Designing a nanobody against TsgA13

How does a binder grip a surface crowded with acidic side chains? Carboxylates give up water reluctantly and need hydrogen bond donors or positive charges in exchange, while the nonpolar patches between them need covering. This is the problem posed by a site on TsgA13, a putative ABC transporter glucose-binding protein from Haloferax volcanii. All structures and binding effects here are computed rather than measured, so they may be mistaken.

Target sequence: TGGDTGDTDDTEASETTASEGTTSGTTTGDVETTDGGGPSEGETVNAAWVYISEIGDLGWSWAHDQARQAVDEQYDWLETEYTEAVAPSDSERVFEQYAQGDVDVIFGTTFGYQDPMYAVAEDYPDTVFEHATGYRTRENMGRYMGRIYEPRYLAGQATGMVTENNTIGYVAAFPIPEVVRSINAMALGARSVNPEATFKVRWVNAWFDPPTAREAANALIDEGCDVIAQEQDSPAAVRAASDAGVWTSGYNAPMGQFGGENYLISPIWDWTEFYGPTLESLHEGSWEADAFWGGMETGVPMLDEWGPNVSQEVKDQVAATEEQILNDELDVWAGSAFEGESDEFLFQEMSSFVEGVEGEVPS

Starting nanobody: EVQLVESGGGLVQPGGSLRLSCAASGFTFRNYGMYWVRQAPGKGLEWVSEISSGGSLTKYPDSVKGRFTISRDNAKNTLYLQMNSLRPEDTAVYYCARGSTYYKWGSGTFDYRGQGTLVTVSS

Predicted complex (target, then binder):
Amino acid sequence: TGGDTGDTDDTEASETTASEGTTSGTTTGDVETTDGGGPSEGETVNAAWVYISEIGDLGWSWAHDQARQAVDEQYDWLETEYTEAVAPSDSERVFEQYAQGDVDVIFGTTFGYQDPMYAVAEDYPDTVFEHATGYRTRENMGRYMGRIYEPRYLAGQATGMVTENNTIGYVAAFPIPEVVRSINAMALGARSVNPEATFKVRWVNAWFDPPTAREAANALIDEGCDVIAQEQDSPAAVRAASDAGVWTSGYNAPMGQFGGENYLISPIWDWTEFYGPTLESLHEGSWEADAFWGGMETGVPMLDEWGPNVSQEVKDQVAATEEQILNDELDVWAGSAFEGESDEFLFQEMSSFVEGVEGEVPS
Amino acid sequence: EVQLVESGGGLVQPGGSLRLSCAASGFTFRNYGMYWVRQAPGKGLEWVSEISSGGSLTKYPDSVKGRFTISRDNAKNTLYLQMNSLRPEDTAVYYCARGSTYYKWGSGTFDYRGQGTLVTVSS
Repeated sequence: TGGDTGDTDDTEASETTASEGTTSGTTTGDVETTDGGGPSEGETVNAAWVYISEIGDLGWSWAHDQARQAVDEQYDWLETEYTEAVAPSDSERVFEQYAQGDVDVIFGTTFGYQDPMYAVAEDYPDTVFEHATGYRTRENMGRYMGRIYEPRYLAGQATGMVTENNTIGYVAAFPIPEVVRSINAMALGARSVNPEATFKVRWVNAWFDPPTAREAANALIDEGCDVIAQEQDSPAAVRAASDAGVWTSGYNAPMGQFGGENYLISPIWDWTEFYGPTLESLHEGSWEADAFWGGMETGVPMLDEWGPNVSQEVKDQVAATEEQILNDELDVWAGSAFEGESDEFLFQEMSSFVEGVEGEVPS
Repeated sequence: EVQLVESGGGLVQPGGSLRLSCAASGFTFRNYGMYWVRQAPGKGLEWVSEISSGGSLTKYPDSVKGRFTISRDNAKNTLYLQMNSLRPEDTAVYYCARGSTYYKWGSGTFDYRGQGTLVTVSS
């Protein structure tokens, strides 16, 4: 596959997702009029995206670029460009080059861009910066992330209902709060409908390493896992599960084509729900730095469509729980060790597993 | 099977307001962008509004911008159109329609629509 650029060493920034207060997560049940009718006459907005990996990876960078393409097509007043496969160590130069040019807004899409972007934003106060996954801001630098643990919880319920061995494998990236949070949410979801469900975790120690992700998936299957979930920037674990005839849940992108007959569902991203309003606010001159932390009510974190063999019983259960999440009637963390923890804690501090996840988080 | 059922139409005087609703079933509502379209007597279909699957993006033609507001409640699988400052030229059958591609906003195409609800603006 052409998307296998395994540049993961720059994730030494540990993707320790800084937490932020819950400013954007309050849009649940929103019937508010958005100020987003068709574009009014105004100046062109020039926007640039900086991606950690190639946009063909069917992972994190792909998901952001799908949204760039969508907004580029939609808005007559918008010009977009991007630079892919930018290691954090090169990112300051790339941000500076954009800020020196005609670019009005720069989107930096990975945690390792935090300090480079923060530095450049100080030097270019007339340029707007938006940083995905981080926790630092300036008057001209906002941040954004979605509560992917909400659809993780829902996908977790599905895994709990379909497992016959009560053993679910999770092919994980790095033992950082972002990933621990996803594992825990999936386990809580599964156990909310199947108290006997347990999770086995294998750490790839990379966001993108298809051969290692495939090997991890196969090892989990050999250990008796009859459902494979993953948190990787490729479909490799999903493909491995499909090849073995094992239920599978992907991440980032719709993965039905890779999971085939054993596809369950995936937590995925629709970044247009963030980029659209943000770019409209720039066009209108109303943009302000903010700490977007959106749940499923915003449409940013979401679920893919169901696989072809998923029962109506599973679909109904997940739909009922999703309704509760959308109505702000379900706390994913209720009854767990993390009940009542702040968003900042969830972002920065979660370093242990909930009940039902085997082992301990590596230090 | 996809079903879209509109309601809330009726007779209203110029300057009045109406709120249309569309109950959706048979598909995963939250994954699709949605449209309101209308057909005035003797005319073709005219799009009236579009809303993204998550509800954060909306679009209107100039003819209704500022007067109409599209919204959705994904927990209830319901699409809405609030119509204010109605004019005689707003008289039409209004249809709720599902975007052709899930979660993709702005495609400009739809694949299913309801039976419609009649709005008549007349003194």

Numbering is sequential along each chain, and swaps are always in the binder, whose binding loops are CDR1, CDR2 and CDR3. Initially, binder R30 forms a salt bridge with target E322, and binder Y32 hydrogen bonds to target E305. Binder S52, S53, G54 and S56 bond to target E273, while CDR3 brings aromatic rings to the interface.

1. What happens with S to N at position 53, G to H at 55 and K to L at 59? Result: predicted affinity is far lower, and the starting design stays. Binder S53 originally bonds to target E273, while binder G55 and K59 only graze the surface. The variant cannot be placed reliably. Larger side chains may crowd the CDR2 turn, but no swap can be blamed individually.

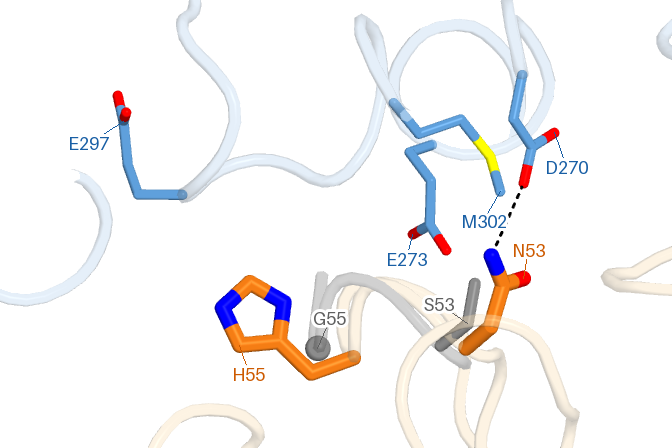
S to N at 53 and G to H at 55 near target D270 and E273, with old side chains gray, new ones orange and target residues blue. In every panel, a dashed line is a polar contact in that particular model; the text follows the consensus of the predictions, so the two can differ.

2. How about N to S at position 31, G to H at 33 and S to T at 53? Result: predicted affinity is about the same, so nothing is kept. In a shifted pose, binder T53 bonds to target D270 as well as E273, but its backbone bond is lost. Binder position 31 still only skims the target, and 33 makes no lasting contact.

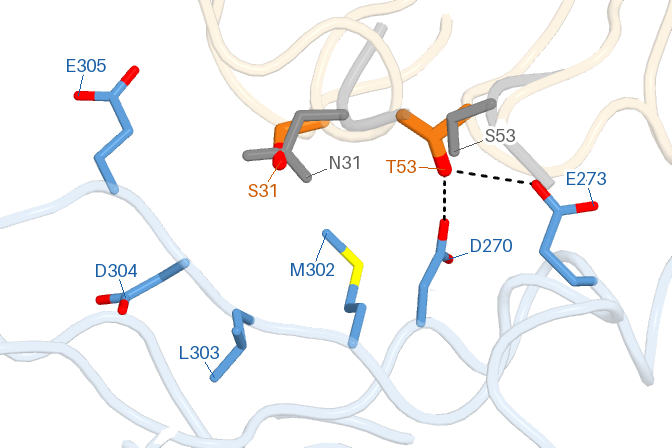
S to T at 53 and N to S at 31, with target D270, E273, M302 and L303.

3. What if those same swaps come with Y to L at position 103? Result: predicted affinity is higher, and all four enter the best design so far. Binder Y103 lay against target P254, D270 and M302, whereas the leucine meets target W62 and Q66 as the pose shifts. Binder S31 bonds to the backbone of target L303, and binder T53 reaches target D270 while keeping its backbone bond to E273. Only the leucine separates this from variant 2, so here it appears to help the loops settle.

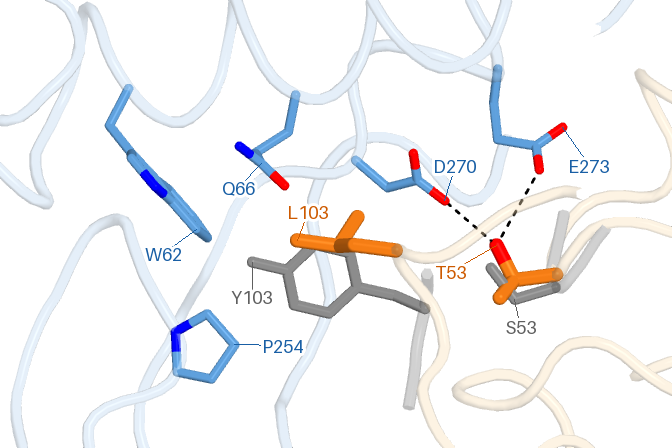
Y to L at 103 and S to T at 53, with the old binder overlaid on the new pose, near target W62, Q66, D270 and E273.

4. What follows from Y to R at position 102, L to Y at 103 and K to Q at 104? Result: much lower predicted affinity rules the variant out. No dependable pose emerges. Binder Y102 had covered target P254, I268, D270 and M302, and arginine may suit that largely nonpolar patch poorly, though its effect is not isolated.

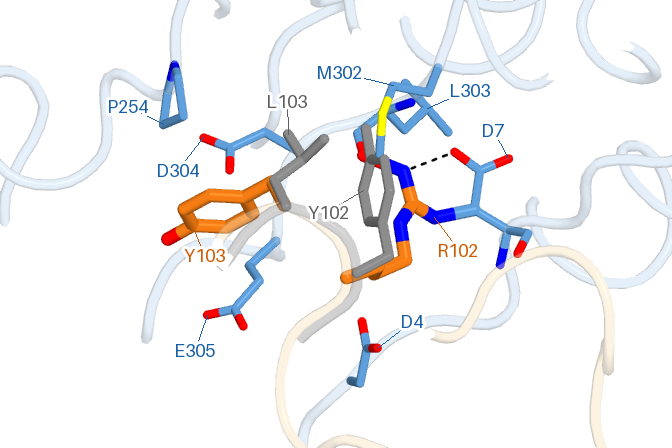
Y to R at 102 and L to Y at 103, with the old binder overlaid on the new pose, near target P254, M302 and E305.

5. What comes of R to N at position 30, Y to K at 32, G to Y at 54 and Y to L at 102? Result: predicted affinity hardly moves, and the swaps are dropped. Binder N30 trades a salt bridge to target E322 for a hydrogen bond, while binder K32 gains a salt bridge to target E305. Binder Y54 adds contact with target T298 and G299, but binder L102 retains only target P254. Gains and losses plausibly cancel.

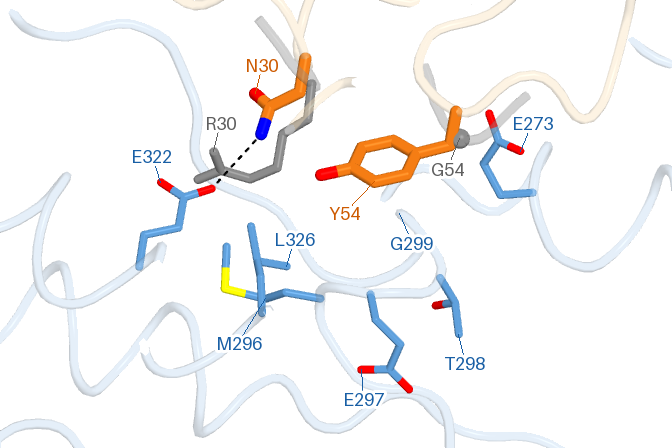
G to Y at 54 and R to N at 30, with target E273, T298, G299 and E322.

6. How does the binder take R to N at position 30, S to V at 56, T to Y at 58 and W to V at 105? Result: predicted affinity is far lower, and none is kept. There is no trustworthy pose to inspect. Valine lacks both the hydroxyl that binder S56 offered target E273 and the broad ring that binder W105 laid on target A70, E73 and Q74. Either loss could matter, as could the other swaps.

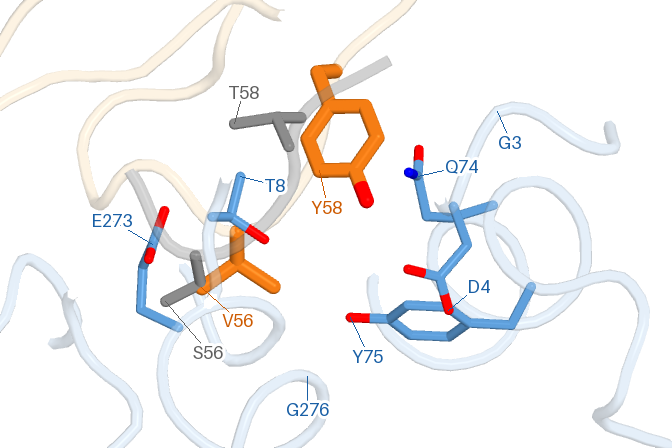
S to V at 56 and T to Y at 58, with target Q74, Y75 and E273.

7. What about H to R at position 33, L to Y at 103 and K to P at 104? Result: predicted affinity is lower, leaving variant 3 the best design so far. Binder Y103 bonds to target D270 but misses W62. Binder positions 33 and 104 still lack stable contacts. Elsewhere, binder Y32 and T53 lose their bonds to target E305 and E273 respectively, which may explain the decline.

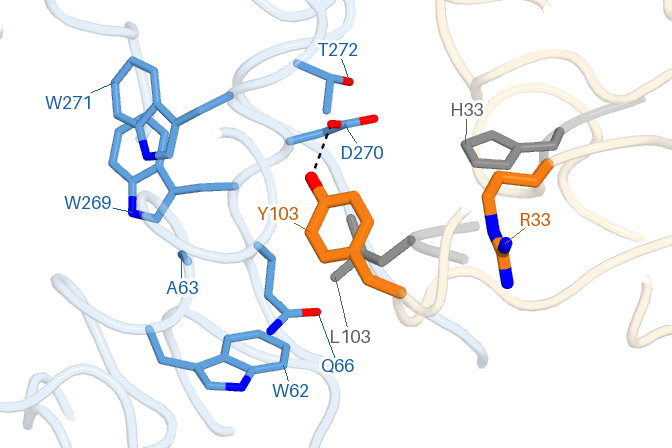
L to Y at 103 and H to R at 33, with target W62, Q66, D270 and T272.

8. And H to R at position 33, K to E at 65, L to Y at 103 and K to Q at 104? Result: with higher predicted affinity, this becomes the best design so far. Binder Y103 rests on target W62 and Q66 just as leucine did, and binder Q104 brushes target Q66. Binder R33 and E65 have no regular target partner, so contacts do not explain the gain. The contrast with variant 7 lies at 65 and 104, where proline may have constrained the loop.

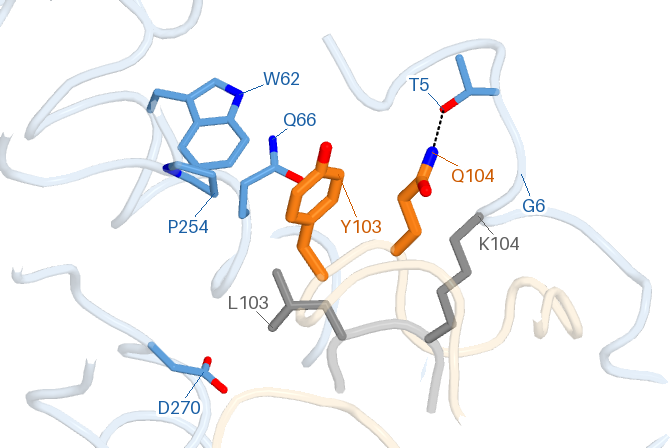
L to Y at 103 and K to Q at 104, with target W62 and Q66.

9. What do P to A at position 61 and S to E at 107 do? Result: predicted affinity is lower, and both are discarded. Neither position holds the target before or after, yet the pose shifts, breaking bonds from binder S31 to target L303 and binder T53 to target E273. Repulsion between the new glutamate and the acidic target is one possible cause.

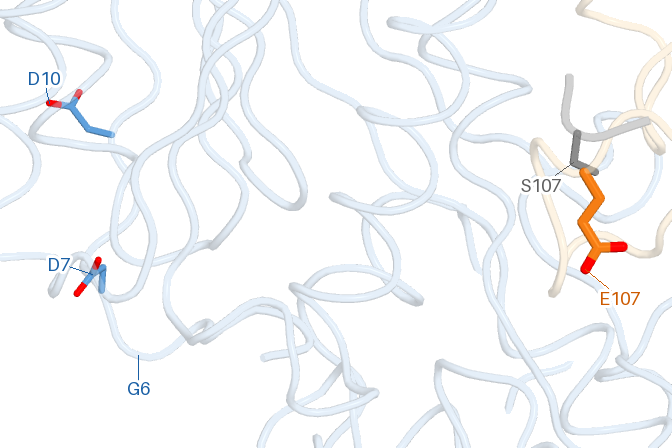
S to E at 107, with target G6, D7 and D10.

10. What is the effect of T to I at position 28, P to A at 61, R to K at 98, S to K at 100 and Y to W at 102? Result: predicted affinity is far higher, and all five carry forward. Binder T28 only grazed target W306, but isoleucine nestles against target E305 and W306, and its backbone bonds to E305. In the shifted pose, binder W102 keeps target W62, D270 and M302, exchanging P254 and I268 for Q66. The other swapped positions make no persistent contact. This variant alone cannot divide the credit.

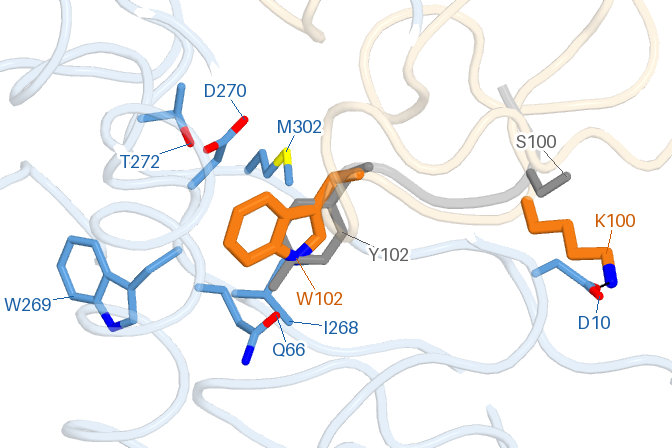
Y to W at 102 and S to K at 100, with target Q66, I268, D270 and M302.

11. What does I to T at position 28 do alone? Result: predicted affinity is much lower, so isoleucine stays. The pose shifts, and threonine loses both the fit against target E305 and W306 and the backbone bond, merely brushing target E322. This single swap isolates the value of binder I28, whose larger nonpolar side chain probably holds the backbone in bonding position.

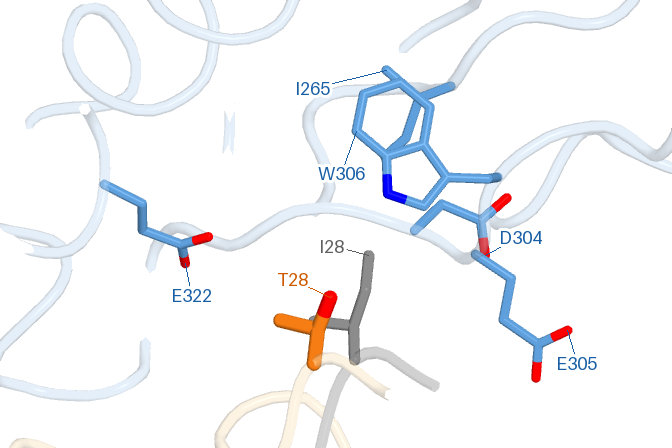
I to T at 28, with target E305, W306 and E322.

12. How does T to D at position 109 fare? Result: predicted affinity is essentially unchanged, and threonine remains. Binder T109 only skims target T11, and aspartate finds no stable partner. Although the pose shifts, this peripheral position seems to tolerate negative charge.

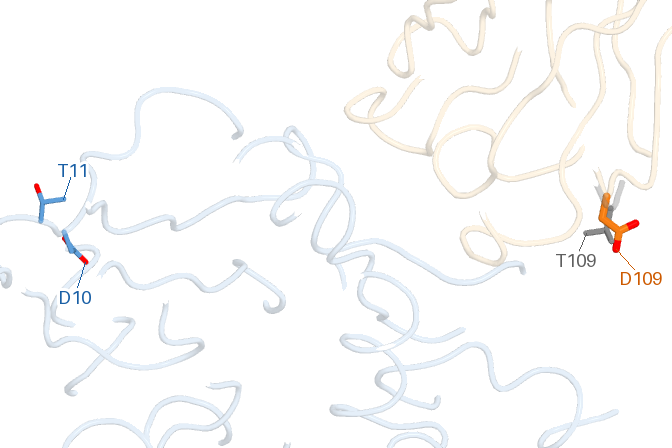
T to D at 109, with target D10 and T11.

13. What happens with W to S at position 105 and G to T at 106? Result: the pair gives far lower predicted affinity and is dropped. Serine bonds to target Q66 but abandons the tryptophan's patch on target A70, E73 and Q74, while binder T106 loses glycine's faint contacts. The pose shifts, and binder I28 lets go of target E305. The large ring probably anchors the binder, though losing glycine's flexibility may also count.

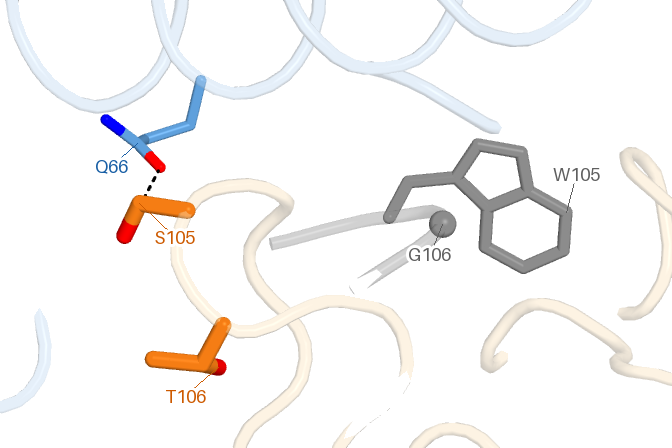
W to S at 105 and G to T at 106, with the old binder overlaid on the new pose, beside target Q66.

14. What about I to T at position 28, S to T at 52 and K to S at 100? Result: predicted affinity is far lower, and the best design so far stands. The variant has no reliable placement. Losing binder I28 could suffice, given variant 11, so this says little about binder S52, which bonded to target E273, or binder K100, which had no firm contact.

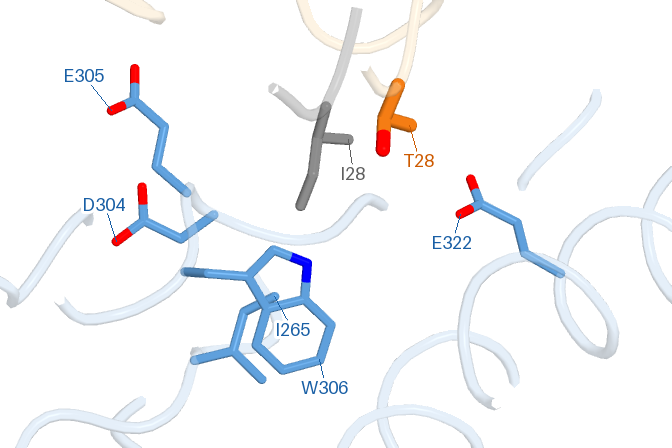
I to T at 28, with target I265, E305 and W306.

15. What comes of W to H at position 102, Q to N at 104 and G to H at 106? Result: predicted affinity is lower, and the swaps are not adopted. The binder takes a different pose, with its H102 against target E305, away from W62 and M302. Binder N104 bonds to target D270 and E273, while binder H106 has no lasting contact. The new bonds apparently cannot offset the rearrangement.

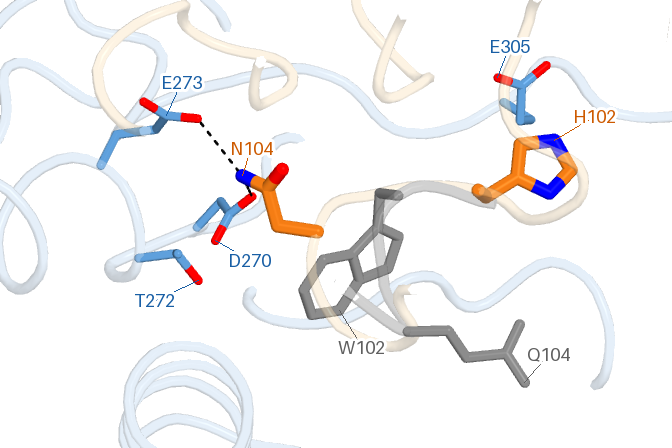
W to H at 102 and Q to N at 104, with the old binder overlaid on the new pose, near target D270, E273 and E305.

The overall best is variant 10, which builds on variants 3 and 8. Its interface is confidently modelled, and its predicted affinity is far higher than the starting design's.

Final nanobody: EVQLVESGGGLVQPGGSLRLSCAASGFIFRSYRMYWVRQAPGKGLEWVSEISTGGSLTKYADSVEGRFTISRDNAKNTLYLQMNSLRPEDTAVYYCAKGKTWYQWGSGTFDYRGQGTLVTVSS

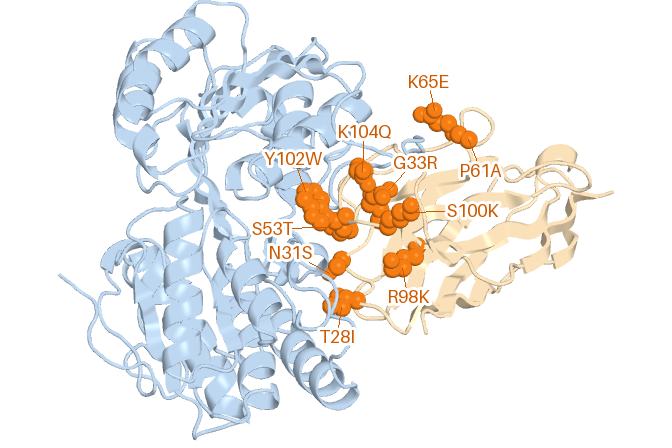
The final complex, with the target pale blue, the binder pale orange and side chains that differ from the start as orange spheres.

The predictions favor nonpolar anchors around a core of hydrogen bonds. The clearest case is isoleucine at binder position 28, against target E305 and W306. Grouped swaps also suggest large aromatics at binder 102, over target W62 and M302, and at binder 105, along target A70, E73 and Q74. Binder 103 can be leucine or tyrosine, with the favored designs placing it on target W62 and Q66.

For the acidic groups, the favored designs keep small hydroxyl side chains at binder 52, 53 and 56 around target E273, with salt bridges from binder R30 to target E322 and binder K59 to target E73. The predictions argue against threonine at 28 and, less directly, against combinations that shrink the ring at 105, put arginine or histidine at 102, or strip the hydroxyls from CDR2.